# Fitting a nanobody to the helices of a DUF1636 protein

How does a binder grip a surface built largely from alanine? A methyl group offers little to hold and cannot form a hydrogen bond. That was the problem posed by this site on a DUF1636 domain-containing protein from Alphaproteobacteria, where alanine-rich helices and their neighboring loops carry scattered charges.

The target sequence: MSESCRPRLIICTTCRAGHALEEGAATPGARLHAALERVIEDAGAPVELQATACLANCDRGCSGAIAMRGKWTYLLGLLSPEHAADLLAYSAAYAASASGTVLPSRRPASLQRMVMGRVPPLEPAR

The starting nanobody: DVQLQASGGGSVQAGGSLRLSCVASQNISDFAIIGWYRQVPGSQRERVALIIDTYIRYAGSVEGRFTISRDNAKNSIYLQMNNLKPEDSAVYYCRALRRRDYWGQGTQVTVSS

Here is the predicted structure of the unmutated complex.
Amino acid sequence: MSESCRPRLIICTTCRAGHALEEGAATPGARLHAALERVIEDAGAPVELQATACLANCDRGCSGAIAMRGKWTYLLGLLSPEHAADLLAYSAAYAASASGTVLPSRRPASLQRMVMGRVPPLEPAR
Amino acid sequence: DVQLQASGGGSVQAGGSLRLSCVASQNISDFAIIGWYRQVPGSQRERVALIIDTYIRYAGSVEGRFTISRDNAKNSIYLQMNNLKPEDSAVYYCRALRRRDYWGQGTQVTVSS
């Protein structure tokens, strides 16, 4: 399978998630990204992980997004480093969904309220 | 806390089959990653077969010979091992992961030539 058949999970690593951090401490987002790297590698999961700067959702916990060619892109919030394995399972469900929609009842329980918004595929309207 | 109880190991001649079972004390549908790993003394534990929601992943060395499955009603994870080879000899561990990482106690599989 080509790389285009994998969901891309994007995690903000610069956001403090509304918390003051001690000098030199890793941000909550950076900790989440590191945790995701470990579980993806350990499981050999077909998920492409990407770090990014602020996604304008810093006050609502760690932020991220998930995207895949031809699917809706979902903006995610309320994340924490402890969600890494659940995010991986969510990414699998997202990839299996034709539109990328995963209803709240079908998400891991810890992630039921994480969707902050969505953007349609960037394809032309037709 | 989650308890995982692995069973089904034993001794078998090359070419034989075994079926491993792992019973969880909680609903296995709540875990993000479930599956099987194996370890030979002196080596690192290696992935054998995993279920990640809709993804099923096998180590290349067992693909086509092993089949992972689950029965959510029985809170059980299974590994059907066919056409066993001496190099499949190891302690097999079941795993369940969500926020915390849970492992079974292991079950020994020994394949003689």

Numbering runs sequentially along each chain, without an antibody scheme. Every structure and binding effect here was computed, and none was measured.

At the start, the binder's CDR2 lay across target P46, L88, A89 and A93, its framework met target D42 and A43, and its CDR3 reached target D42, E82 and A85. A script chose the replacements, always in the binder, and each step was built on and compared with the best design so far, the current lead.

## 1. L97Y

We begin in CDR3, where L97Y ranked far lower than the starting design. The leucine had rested on target A85. With tyrosine, the complex could not be modelled reliably, so there were no new contacts to explain the drop.

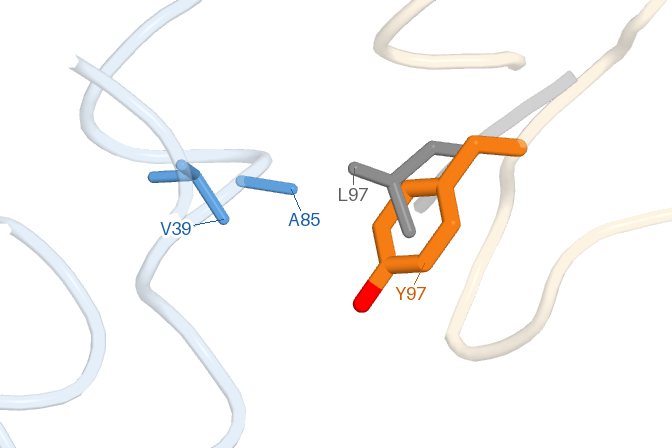
L97Y near target V39 and A85, with the old side chain gray, the new one orange and target residues blue. These views use one predicted model apiece and draw its polar contacts as dashes; the text goes by what most predictions agree on, which may be fewer bonds.

## 2. I52T and D53Y

Together, I52T and D53Y in CDR2 were expected to hurt binding badly. Binder I52 had covered target L88 and A89, and D53 had met target A89 and A93. No dependable arrangement emerged afterward. Lost hydrophobic surface at 52 or added bulk at 53 could have been responsible.

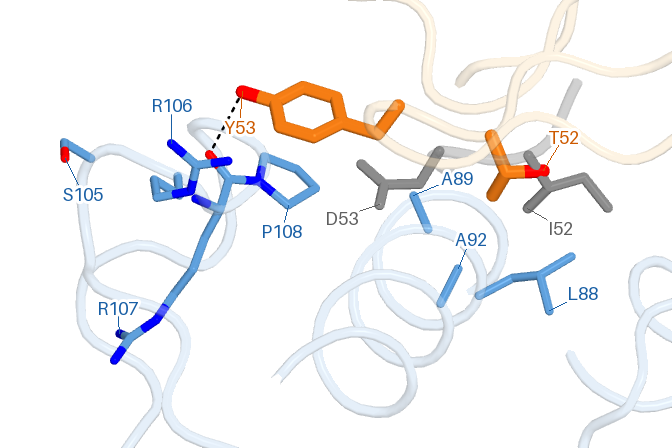
I52T and D53Y near target L88, A89, A92 and R106.

## 3. I33S and L97N

Pairing I33S in CDR1 with L97N sent the design far down the ranking. Binder I33 had only brushed target A43 and L88, while L97 lay against target A85. Polar groups plausibly suited these nonpolar neighbors poorly, but the variant's placement was uncertain and neither replacement could be singled out.

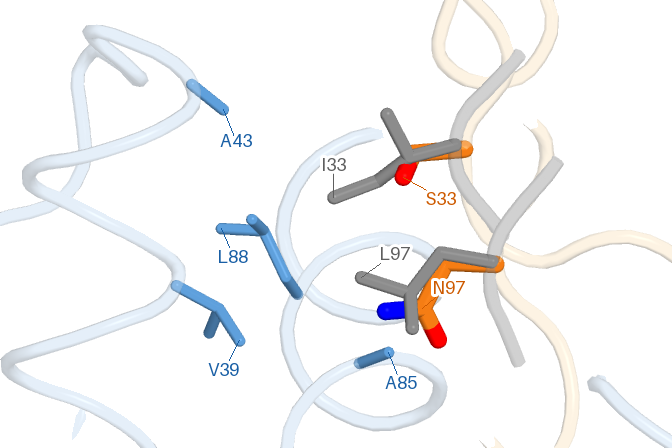
I33S and L97N, overlaid on the earlier pose, near target V39, A43, A85 and L88.

## 4. A32W and R57L

A32W in CDR1 and R57L in CDR2 were jointly expected to do serious harm. Binder A32 had fitted against target A85, and R57 had hydrogen-bonded to the backbone of target G44. Tryptophan demands much more room, and a leucine side chain cannot donate that bond. Either might explain why no convincing complex appeared.

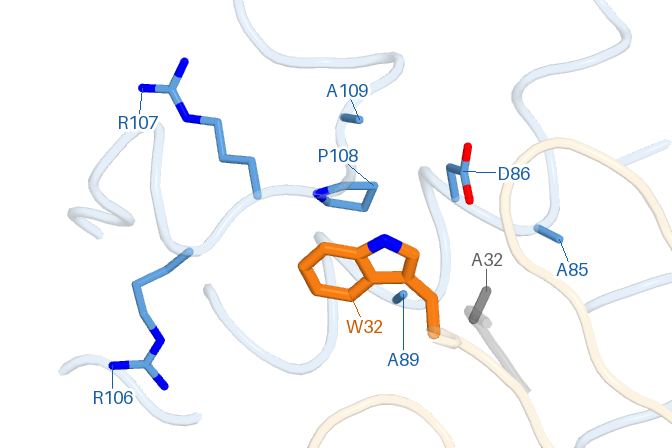
A32W near target A85, D86 and A89.

## 5. Y55M

With Y55M in CDR2, the design ranked higher and became the current lead. The tyrosine had leaned on target P46. Methionine kept that contact and also reached target A92, while framework Y37 gained packing against target D42. A flexible, nonpolar chain may settle between a proline and an alanine more easily than a rigid ring.

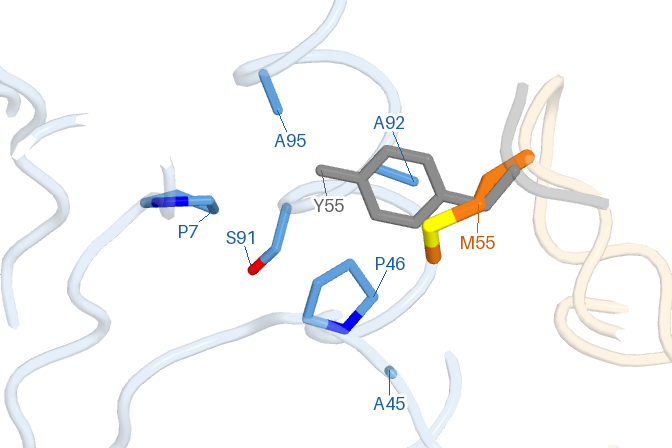
Y55M near target A45, P46 and A92.

## 6. A32G and M55Y

Combining A32G with the reversal M55Y ranked far below the current lead. Binder A32 had touched target A85, and M55 had bridged target P46 and A92; the variant had no trustworthy fit. Since the starting design had accommodated Y55, suspicion fell on glycine, which removes a methyl group and loosens the backbone, though it was never tested alone.

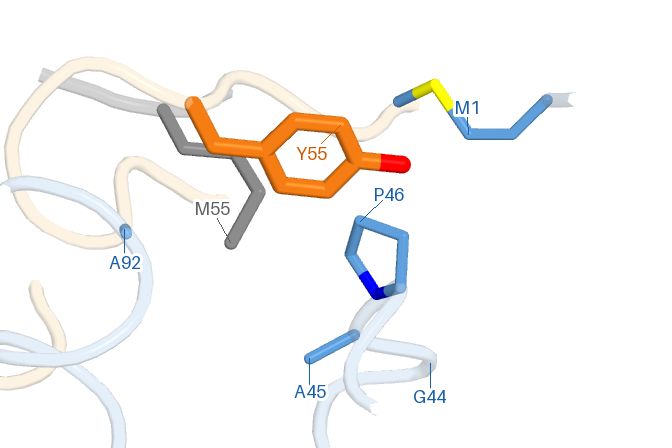
M55Y near target G44, P46 and A92.

## 7. I33Y

On its own, I33Y was expected to hurt binding severely. The isoleucine had merely grazed target L88, yet with tyrosine the partners found no reliable arrangement. So light a contact hardly explained this. Perhaps the ring lacked room, or the isoleucine supported the binder's own structure.

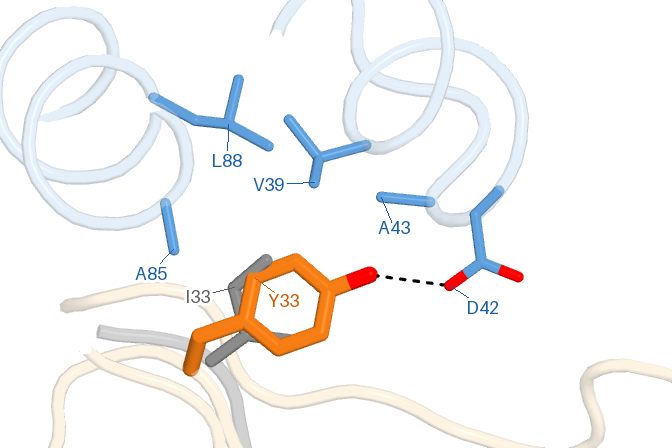
I33Y near target V39, A43 and L88.

## 8. L97Y

Tried on the lead carrying M55, L97Y ranked far lower. Leucine's contact with target A85 again gave way to an unresolved complex, leaving the cause unclear.

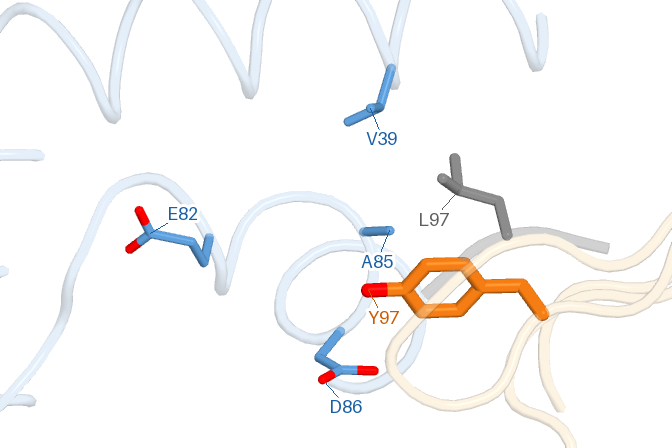
L97Y near target V39, E82, A85 and D86.

## 9. D53F

Back in CDR2, D53F ranked lower than the current lead. Phenylalanine retained the aspartate's contacts with target A89 and A93 and extended to target R106, R107 and P108. But look at what happened elsewhere: binder I52 lost target A89, and binder R98 lost both its packing and its salt bridge with target D86. The ring seems to have gained local contact at the expense of the overall fit.

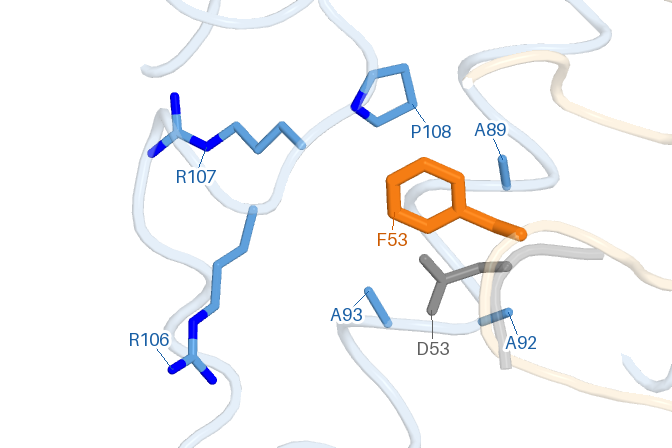
D53F near target A89, A93, R106, R107 and P108.

## 10. R95F and R99F

The CDR3 pair R95F and R99F was expected to hurt greatly. Binder R95 had formed a salt bridge with target D42, and R99 had lain against target E82. The variant could not be placed with confidence. Removing positive charges opposite acidic residues was a likely cause, though each replacement's share remained unknown.

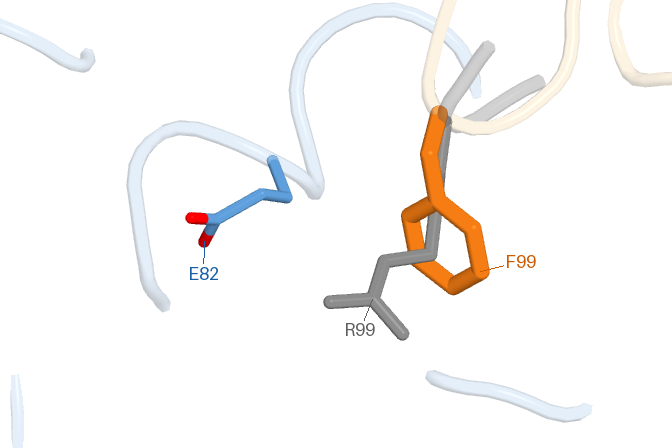
R99F, overlaid on the earlier pose, near target E82.

## 11. D53L

D53L ranked much lower, and aspartate's contacts with target A89 and A93 had no credible counterpart in the variant. Leucine might seem a natural partner for alanines, but the result suggested that this position needed something other than hydrophobicity.

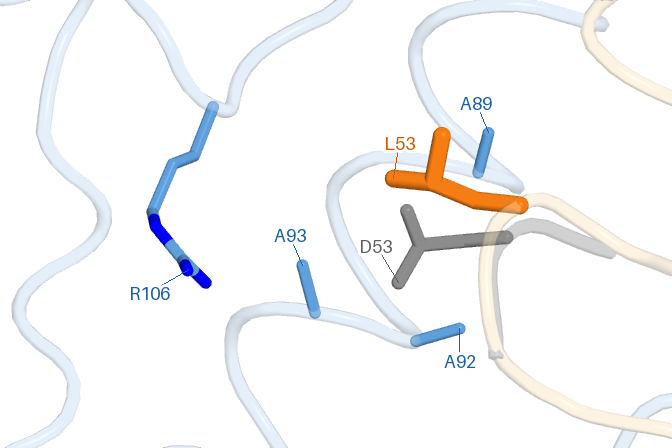
D53L near target A89, A92, A93 and R106.

## 12. R100N and D101S

Further along CDR3, R100N with D101S was expected to help, and both were carried into the new lead. Neither position touched the target consistently, before or after, so contacts did not explain the gain. Exchanging two opposite charges for neutral polar groups may have altered the loop's preferred shape.

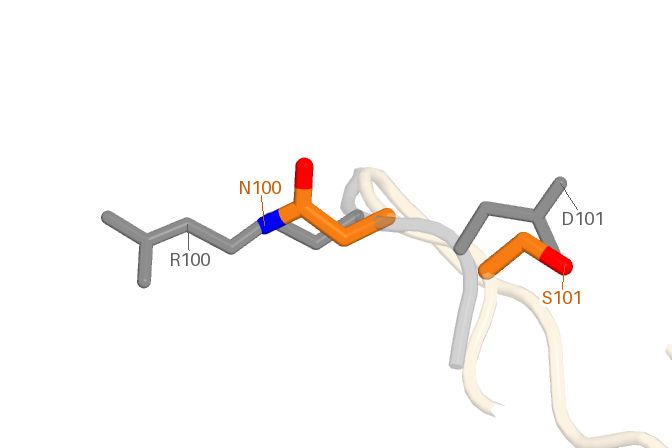
R100N and D101S, with no target residue close enough to be drawn.

## 13. I33Y

In this new background, I33Y ranked far lower. Isoleucine had lightly touched target V39 and L88, whereas tyrosine gave no well-defined complex. The altered CDR3 had apparently done nothing to accommodate the ring.

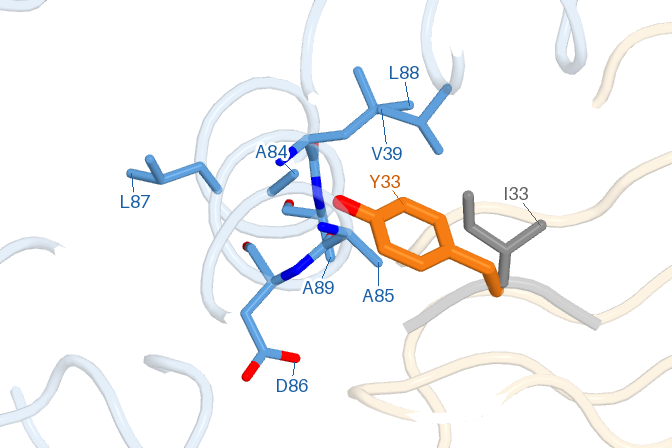
I33Y, overlaid on the earlier pose, near target V39, A85 and L88.

## 14. L50K and D53Y

A heavy loss of binding was expected from L50K with D53Y, both in CDR2. Binder L50 had covered target A43. In the current lead, D53 touched target A93 and formed a salt bridge with target R106, a hint of what its charge could offer. The variant's position was unresolved; putting a charge against an alanine and removing one beside an arginine were both plausible costs.

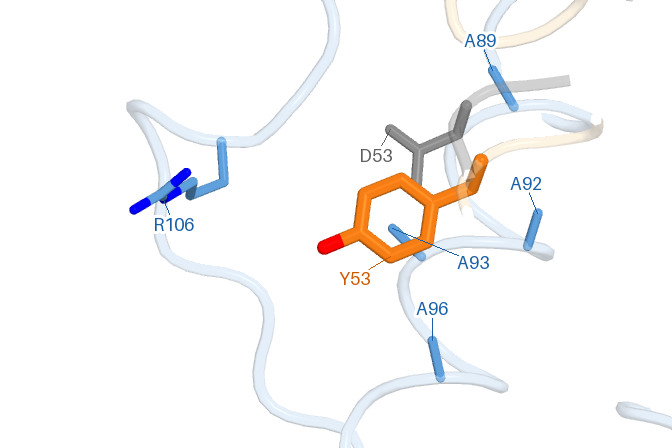
D53Y near target A89, A93 and R106.

## 15. I33W

I33W also ranked far beneath the current lead. Isoleucine's glancing contacts with target V39 and L88 gave way to no dependable fit. Taken with the tyrosine results, this suggested that position 33 could not house a large aromatic group.

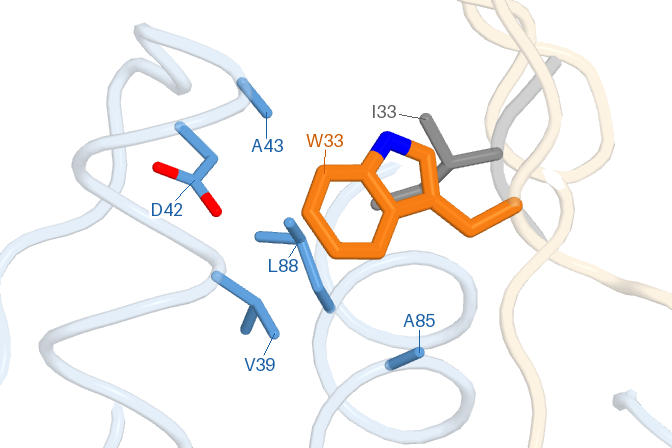
I33W near target V39, A43 and L88.

## 16. L97Y

Now with N100 and S101 present, L97Y ranked about level with the current lead and was not kept. Tyrosine maintained leucine's contact with target A85 and added target V39, while binder R99 gained a salt bridge with target E82. So the ring could fit, although its extra contacts brought no advantage. Its tolerance may have depended on the rest of CDR3.

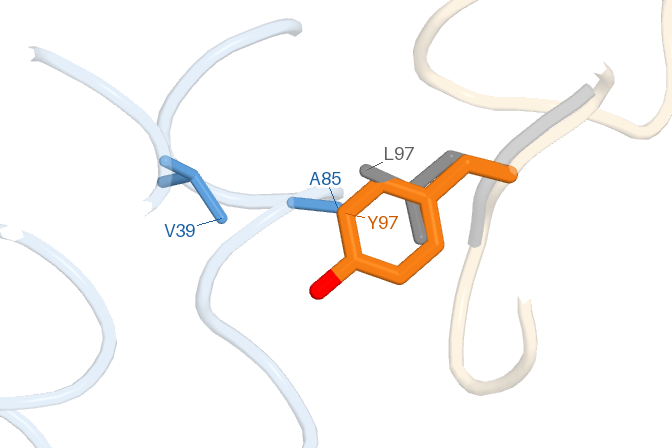
L97Y near target V39 and A85.

## 17. T54V

The CDR2 replacement T54V ranked higher and joined the lead. Threonine had just skimmed target A96; valine brushed target A92 and R106 as well. Valine has nearly the same shape, with a methyl in place of the hydroxyl, which may have suited the nearby alanines. Such faint contacts made that explanation tentative.

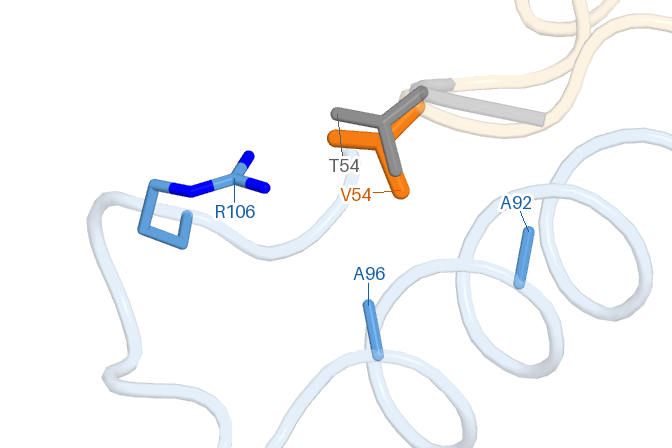
T54V near target A92, A96 and R106.

## 18. D53R

D53R was expected to hurt binding substantially. Aspartate had contacted target A89 and A93, but arginine kept only A89. Its length may have fitted poorly, and its positive charge may have been repelled by target R106.

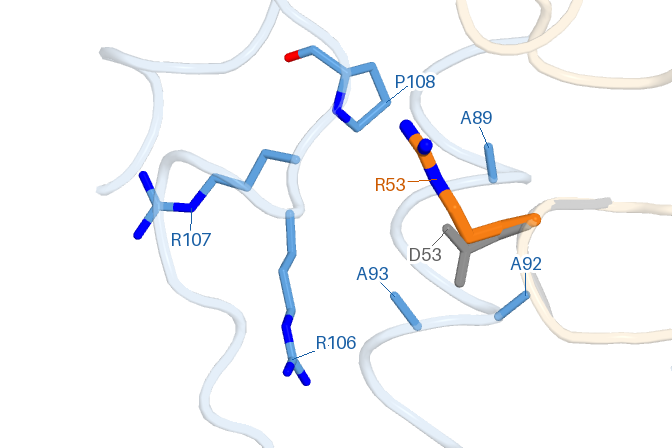
D53R near target A89, A93 and R106.

## What this target wants from a binder

The best design was the lead from step 17, carrying T54V, Y55M, R100N and D101S. It ranked far higher than the start, with a confidently predicted interface.

Its sequence: DVQLQASGGGSVQAGGSLRLSCVASQNISDFAIIGWYRQVPGSQRERVALIIDVMIRYAGSVEGRFTISRDNAKNSIYLQMNNLKPEDSAVYYCRALRRNSYWGQGTQVTVSS

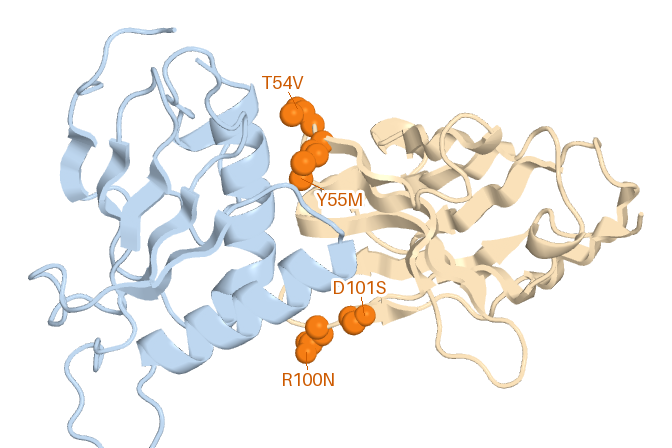
The final complex, with the target pale blue, the binder pale orange and side chains that differ from the start as orange spheres.

The predictions favored a nonpolar center of modest side chains: binder A32 and L97 on target A85, L50 on target A43, and I52 on target L88 and A89. They preferred flexible M55 between target P46 and A92, with compact V54 alongside.

Around that center, the modelled interface used polar anchors. Binder R95 and R98 formed salt bridges with target D42 and D86, respectively, and R99 lay against target E82. Binder Y37 hydrogen-bonded to target D42, R47 to the backbone of target D42 and A43, and R57 to the backbone of target G44. Most were never varied alone, so their individual worth remained uncertain. Away from the target, neutral N100 and S101 were favored as a pair.

Finally, the predictions argued against large aromatics at binder position 33 and against bulkier neutral or positive residues at 53, where aspartate ranked above every alternative tried. Tyrosine at 97 was neutral at best. On this surface, they favored a close fit with suitably placed charges over simply adding contact.